# A minibinder interface on a Prevotella bivia DUF4878 protein

A phenylalanine on a target helix marks this binding site on the DUF4878 domain-containing protein from Prevotella bivia. It belongs to a hydrophobic patch bordered by strands and several arginines. The binder is a helical miniprotein of 77 residues.

Target sequence: MLQQHKWQYLAAIALTALFMACGSKKGEEAKDGFFAAKAAKAYYEQLVKGKFDAFINGEVRSQRLPQTYKDQLAINLQKFTEARTKDHAKVDSITIVNATFSVKDSTARAYLMLHYADTTQEQIVVPMEKYHGKWLMR

Starting binder: SLESARETLEIAARDPRKREDAERGLEYADRFRRARDEARRTGSPEAREVARRAYNELLAYVAKHFPALVILLIGLL

Computed backbone of the complex, before any changes:
């Protein structure tokens, strides 16, 4: 009994080490998909909190836009969110449903669930691209 | 982004309960994409007006049937 548990523990350690050695590249790619989804979630949380500049700067397109254009986008987002709050329930939380990673073009897809205060929910797909080492929304 | 909105609608179209509404949404999205691309290609004021109308129709449709998509579409013009 006690010796059998020790052998199982030693086998589990060896198997864990083998996985780290054999699957490190695939594990790193799975982590990249997860990091992309966490980034997408954080960007949308910033949007929900009214941090429109942070949301806009999380978009790939904004990397090539002048500040005056980004300022106008932020104003438009503020007007939209104010109008939406009048007619629709607020977003209470955002959760990650799934994430996929494409090695071919260093992109990912974040599948987010928006949870509304009226208990309804909606799933969105956020395509992500790695841009200069950062995950940004396409 | 338009890509995000289209992919969201494609997922919705896999659900039989939402398929008809999602496919109609995709038609609106594709009409806007084509009008936007034509406006960018020509630069004409008429083509830009067509794109603006297609955009507004898309927004009106998704605001009713897929409200989260409005966020994804903000600022495409």
């Amino acid at each position: 009994m006690l010796q059998q548990h020790k052998w199982q523990y030693l086998a589990a350690i060896a198997l864990t080490a083998l996985f780290m050695a054999c699957g490190s590249k695939k594990g790193e790619e799975a982590k990249d998909g997860f990091f992309a989804a966490k980034a997408a979630k954080a960007y949308y949380e910033q949007l929900v909190k009214g941090k429109f500049d942070a949301f806009i700067n999380g978009e790939v397109r904004s990397q090539r836009l002048p500040q005056t254009y980004k300022d106008q986008l932020a104003i438009n987002l503020q007007k939209f969110t104010e109008a939406r709050t009048k007619d629709h329930a607020k977003v209470d939380s955002i959760t990650i449903v799934n994430a996929t990673f494409s090695v071919k073009d260093s992109t990912a897809r974040a599948y987010l669930m928006l949870h509304y205060a009226d208990t309804t929910q909606e799933q969105i797909v956020v395509p992500m691209e790695k841009y200069h080492g950062k995950w940004l929304m396409r | 982004s338009l890509e995000s909105a289209r992919e969201t609608l494609e997922i919705a179209a896999r659900d039989p309960r939402k398929r008809e509404d999602a496919e109609r949404g995709l038609e609106y999205a594709d009409r806007f994409r084509r009008a936007r691309d034509e406006a960018r290609r020509t630069g004409s004021p008429e083509a830009r007006e067509v794109a603006r109308r297609a955009y507004n129709e898309l927004l009106a449709y998704v605001a009713k049937h897929f409200p989260a998509l409005v966020i994804l579409l903000i600022g495409l013009l």

The binder's helix 1 runs along the target strand bearing Ile124, Val125 and Pro127. Helix 4 and the tail after it cover the patch around target Phe80. All structures and effects described here come from computer models, and none has been checked in the laboratory. Each variant is built on and compared with the template, meaning the best design up to that point.

## Helix 1 against the target strand

S4G, in helix 1, is predicted to boost binding greatly. Binder Ser4 hydrogen-bonds to the backbone of target Val125 and rests against target Pro127, whereas glycine only grazes them. Elsewhere, binder Ile71 gains contact with target Phe55. Space between helix and strand may be tight enough that removing the side chain is worth more than the hydrogen bond. This variant becomes the template.

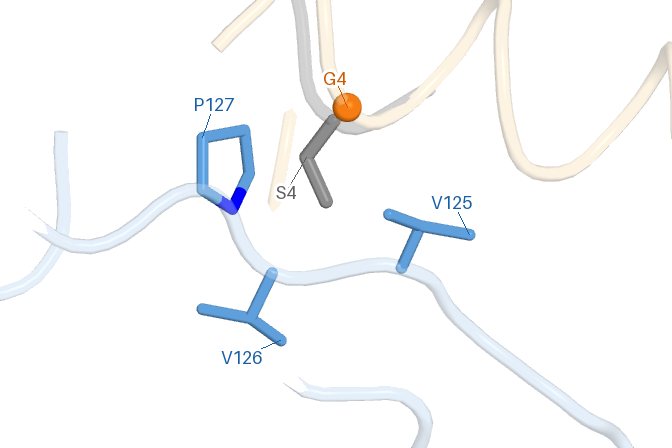
S4G beside target Val125, Val126 and Pro127, with the old side chain in gray, the new residue in orange and target residues in blue. Throughout, dashed lines are the polar contacts of just the one model drawn; only those that persist from model to model count as bonds in the text.

## Helix 4 and the tail

The calculation strongly disfavors A68H, in helix 4. Binder Ala68 sits against target Glu122 and hydrogen-bonds to it through the backbone. Histidine instead bonds to target Arg84 and Tyr116 and touches target Val91 and Leu114, while binder Pro67 also leaves Glu122. The ring probably displaces the helix from a close fit that its new contacts cannot replace.

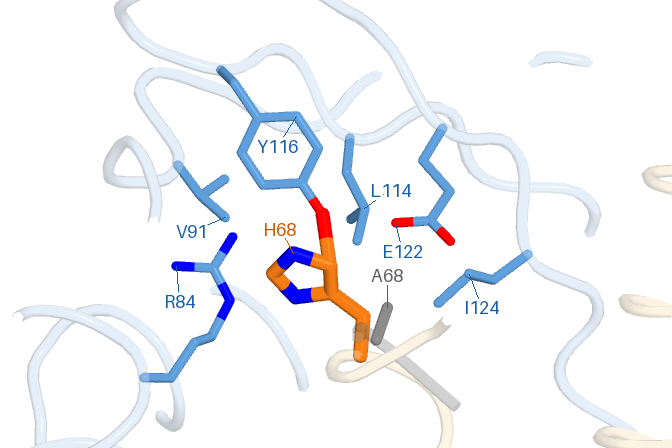
A68H with target Arg84, Val91, Leu114, Tyr116 and Glu122.

With G75D, in the tail, predicted binding is much weaker. Aspartate keeps glycine's backbone hydrogen bond to target Arg61 and adds packing against target Arg61 and Leu73, but it brings a negative charge close to target Glu59. Binder Ile74 also loses its own backbone bond to that arginine. Charge repulsion and the loss of glycine's flexibility are both plausible causes.

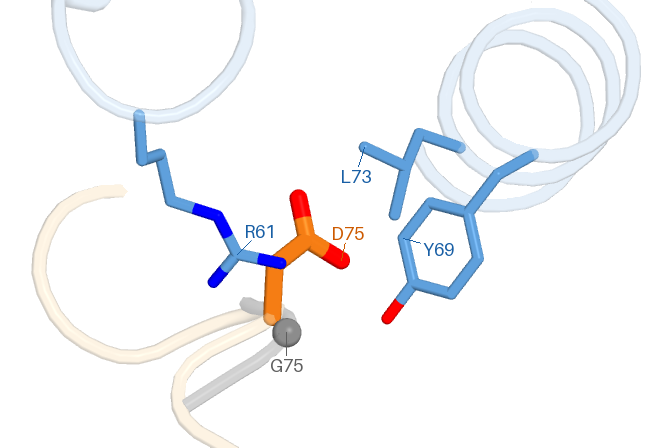
G75D with target Arg61, Tyr69 and Leu73.

## Across the target's strands

G4Y is expected to hurt. Where glycine makes little contact, tyrosine lies against target Arg109 and Pro127. Contacts appear farther along the binder, but its Glu3 loses packing with Pro127 and its Glu7 with Arg109. The ring seems to take surface from its neighbors, consistent with limited room at position 4.

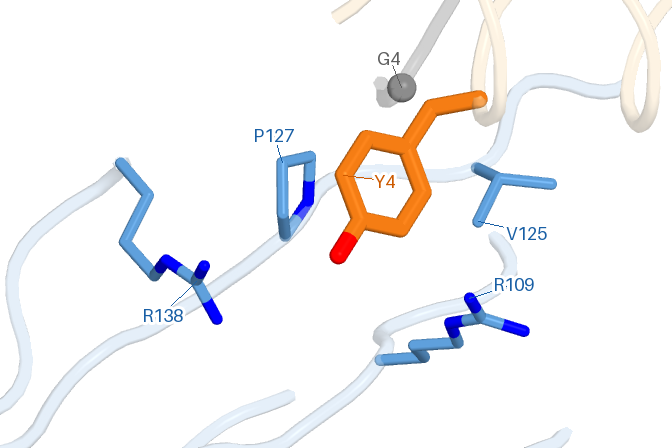
G4Y with target Arg109, Val125, Pro127 and Arg138.

A68E is predicted to diminish binding sharply. Glutamate forms a salt bridge with target Arg84 and reaches target Leu114 and Tyr116. However, alanine's backbone bond to target Glu122 disappears, and binder Ile71 parts from target Tyr44. As with histidine, extra bulk probably unseats helix 4.

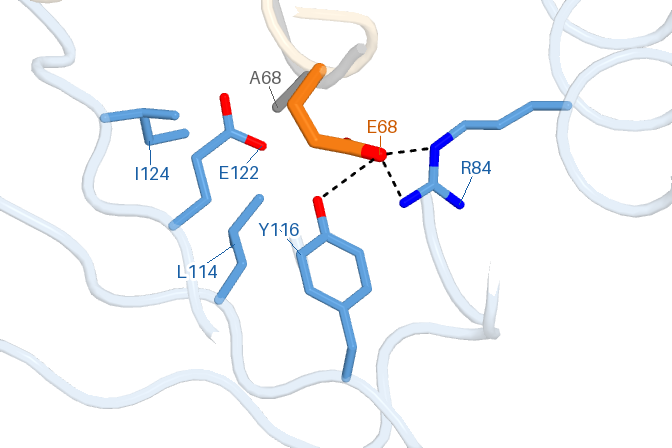
A68E with target Arg84, Leu114, Tyr116 and Glu122.

E3F, near the start of helix 1, is disfavored by the calculation. Binder Glu3 pairs with target Arg109 and leans on target Pro127. Phenylalanine touches both but cannot form a salt bridge, and the contacts gained elsewhere apparently do not make up for it.

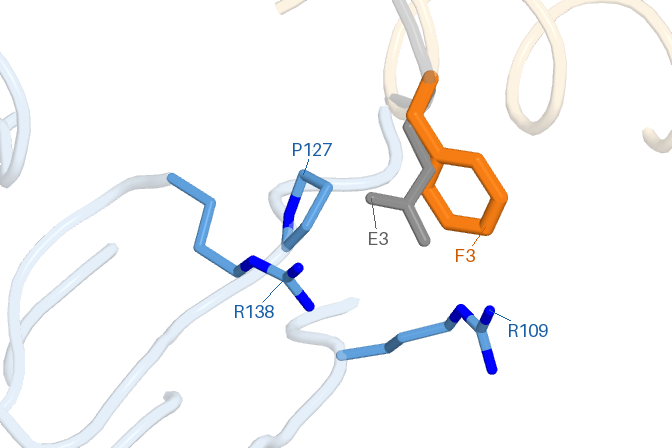
E3F with target Arg109, Pro127 and Arg138.

E3H gives weaker predicted binding. Histidine loses the salt bridge to target Arg109 and only brushes target Pro127. A polar but mostly uncharged ring appears to be a poor substitute for a carboxylate beside this basic surface.

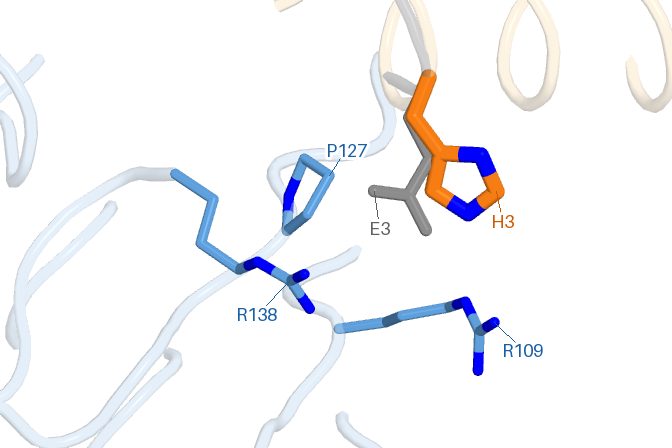
E3H with target Arg109, Pro127 and Arg138.

The helix 4 pair A68S/V70I is expected to hurt. Serine hydrogen-bonds to target Glu122, but neither it nor binder Pro67 retains the packing against that residue. Isoleucine meets target Phe80 as valine does. The disturbance around position 68 is a reasonable suspect, although this variant cannot separate the two substitutions.

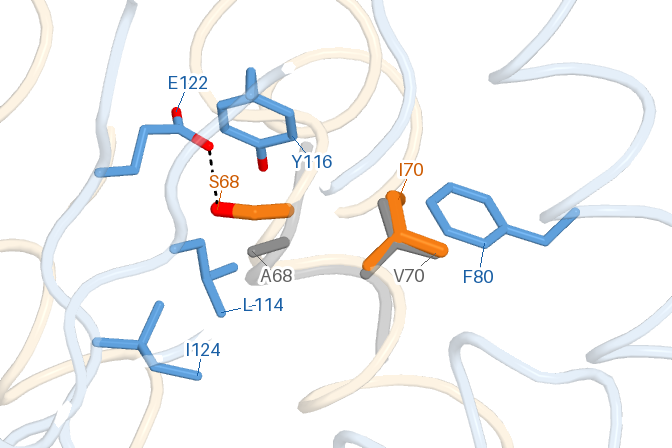
A68S/V70I with target Phe80, Leu114, Tyr116, Glu122 and Ile124.

E7D, in helix 1, leaves predicted binding about the same. Aspartate keeps the salt bridge to target Arg109 and the contact with target Val125, giving up only the packing against the arginine. Either length of acidic side chain seems to serve, and the template keeps Glu7.

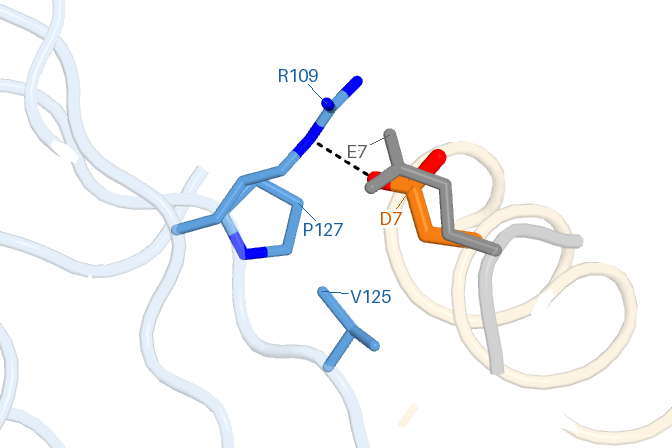
E7D with target Arg109, Val125 and Pro127.

I11V, a turn farther along, is favored by the calculation. Binder Ile11 presses against target Tyr111, while the shorter valine only skims target Tyr111, Gln123 and Val125. The contacts do not explain the gain, though a smaller side chain may let the helix settle more easily. Val11 joins Gly4 in the template.

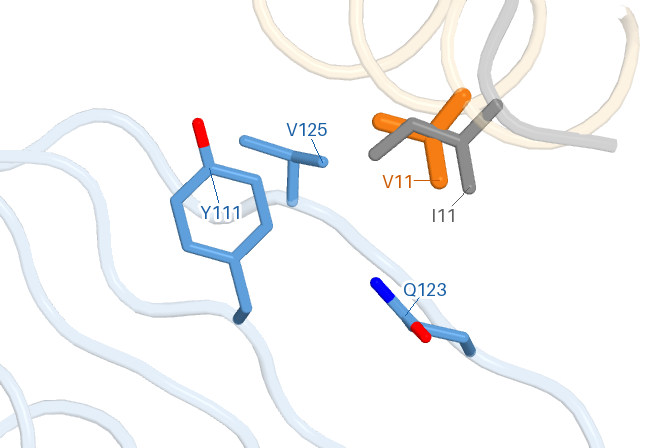
I11V with target Tyr111, Gln123 and Val125.

## The hydrophobic patch and the charged rim

For I74T, in the tail, the calculation shows essentially no change. Threonine covers target Leu77 and Phe80 as isoleucine does, and its backbone hydrogen-bonds to target Arg61. Both side chains branch near the backbone, which may preserve enough of the shape despite the added hydroxyl. The template retains Ile74.

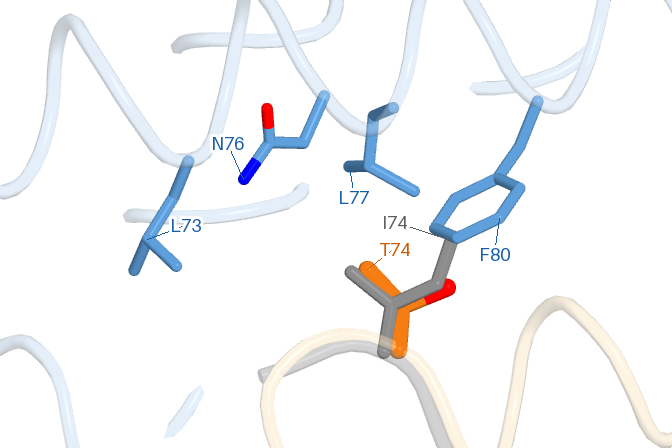
I74T with target Leu73, Asn76, Leu77 and Phe80.

E3Y is predicted to diminish binding. In this template, binder Glu3 forms salt bridges with both target Arg109 and Arg138. Tyrosine loses them and hardly reaches target Pro127, while binder Ile74 slips off target Phe80. Together with the phenylalanine and histidine variants, this suggests that position 3 needs its negative charge.

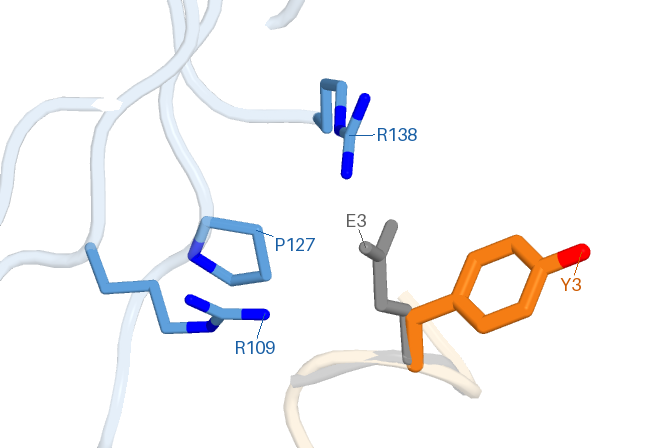
E3Y with target Arg109, Pro127 and Arg138.

F66G, in the loop before helix 4, is expected to hurt badly. Binder Phe66 makes only glancing contact with target Glu122, and glycine adds a backbone bond to target Arg84. Yet binder Ala68, Ile71 and Ile74 lose their packing against target Glu122, Tyr44 and Phe80, respectively. The phenylalanine may brace the binder's own fold, holding helix 4 in a position that a flexible glycine cannot maintain.

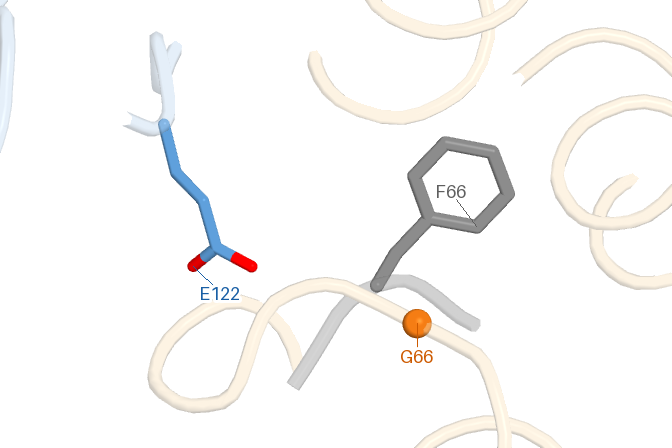
F66G with target Glu122.

With I71F/L76A, in helix 4 and the tail, predicted binding is stronger. Binder Ile71 contacts target Tyr44, Leu47, Phe55 and Phe80. Phenylalanine keeps Leu47 and reaches target Arg84, while binder Leu72 gains contact with target Tyr44 and Ile124. Position 76 has only marginal contact with target Arg61, before and after. The hydrophobic patch may be better filled, but neither substitution is tested alone, so the credit belongs to the pair. Both enter the template.

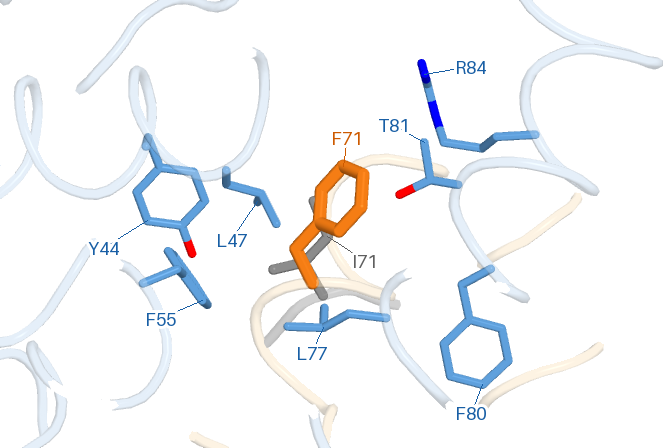
I71F with target Tyr44, Leu47, Phe55, Phe80 and Arg84.

The calculation disfavors S1R, at the binder's amino terminus. Serine hydrogen-bonds to the backbone of target Arg138. Arginine maintains a backbone link there and adds a salt bridge to target Glu59, but it also lies close to target Arg61. Repulsion between the positive charges may outweigh the new pairing.

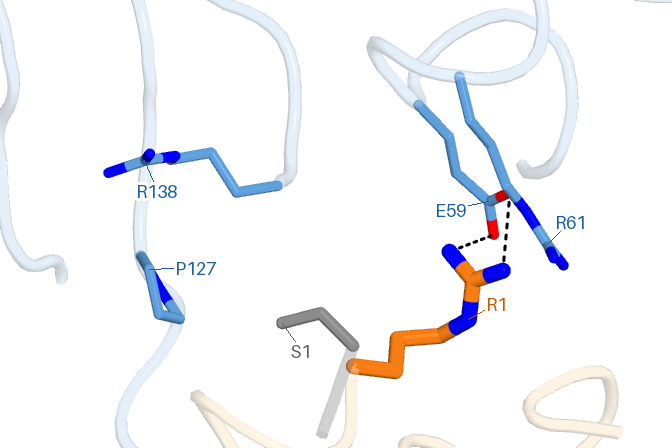
S1R with target Glu59, Arg61, Pro127 and Arg138.

## Where the binder's helices approach the strands

A68E, now on the template containing Phe71, gives much weaker predicted binding. The binder adopts a different pose, in which position 68 leaves target Glu122 to lie against target Arg61, Tyr69 and Leu73, hydrogen-bonding to the tyrosine. The move suggests that glutamate fits poorly in the space alanine occupies.

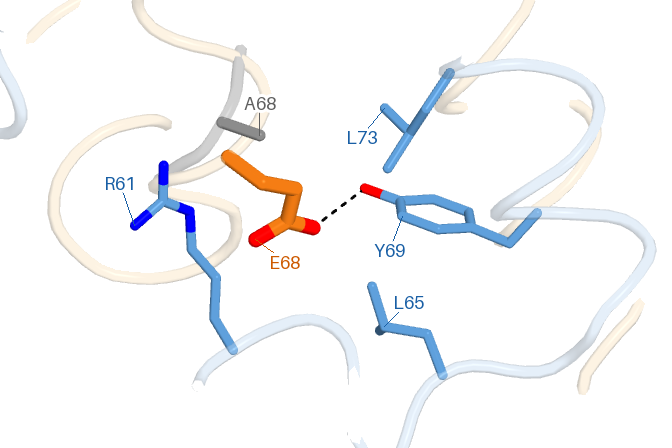
A68E with target Arg61, Leu65, Tyr69 and Leu73, the old binder superimposed on the new pose.

G4V/F66N is strongly disfavored by the calculation. In the template, Gly4 lightly touches target Val125 and Pro127, and Phe66 just reaches target Glu122. The variant cannot be placed reliably on the target, so there are no new contacts to interpret. Crowding at position 4 and loss of support at position 66 would both agree with earlier variants, but their shares are unknown.

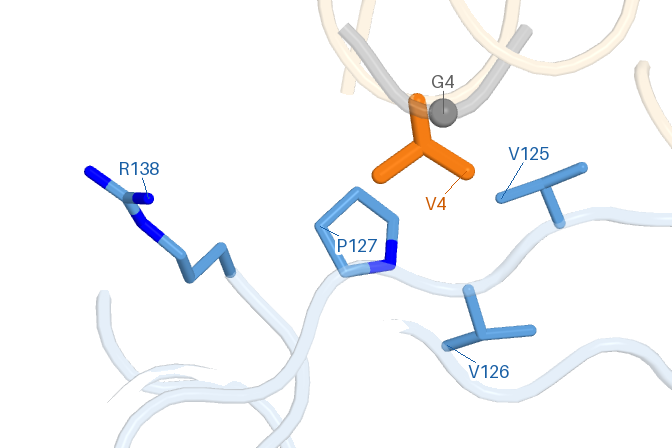
G4V with target Val125, Val126, Pro127 and Arg138.

## The whole interface

The best design of the series carries S4G/I11V/I71F/L76A, and its predicted binding is much stronger than that of the starting binder. Its interface is modelled with confidence.

Final binder: SLEGARETLEVAARDPRKREDAERGLEYADRFRRARDEARRTGSPEAREVARRAYNELLAYVAKHFPALVFLLIGAL

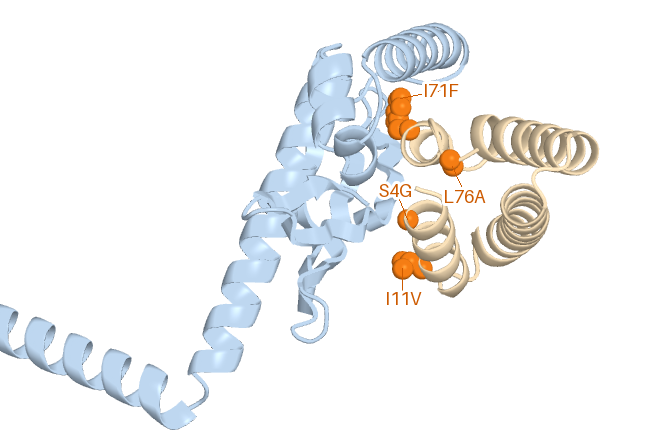
The final complex, with the target in pale blue, the binder in pale orange and side chains that differ from the start as orange spheres.

Along the target's strands, the predictions favor a helix with acidic anchors and small residues beside them. Binder Glu3 pairs with target Arg109 and Arg138, and either glutamate or aspartate at position 7 pairs with Arg109. Binder Thr8, which is never varied, hydrogen-bonds to the backbone of target Val125. Of the residues tried, glycine is preferred at position 4 and valine at position 11.

On the helix 4 side, the predictions favor alanine at position 68, close against target Glu122, and phenylalanine at position 66, probably as internal support. Binder Val70, Phe71, Leu72 and Ile74 cover the hydrophobic patch, with Phe71 favored in combination with Ala76 and threonine tolerated at position 74. Binder Gly75 offers its backbone to target Arg61.

The calculations argue against bulk at positions 4 and 68, uncharged rings at position 3 and removal of the ring at position 66. They also disfavor aspartate at position 75 and arginine at position 1, where the neighboring target residues Glu59 and Arg61 can confront either sign with a like charge.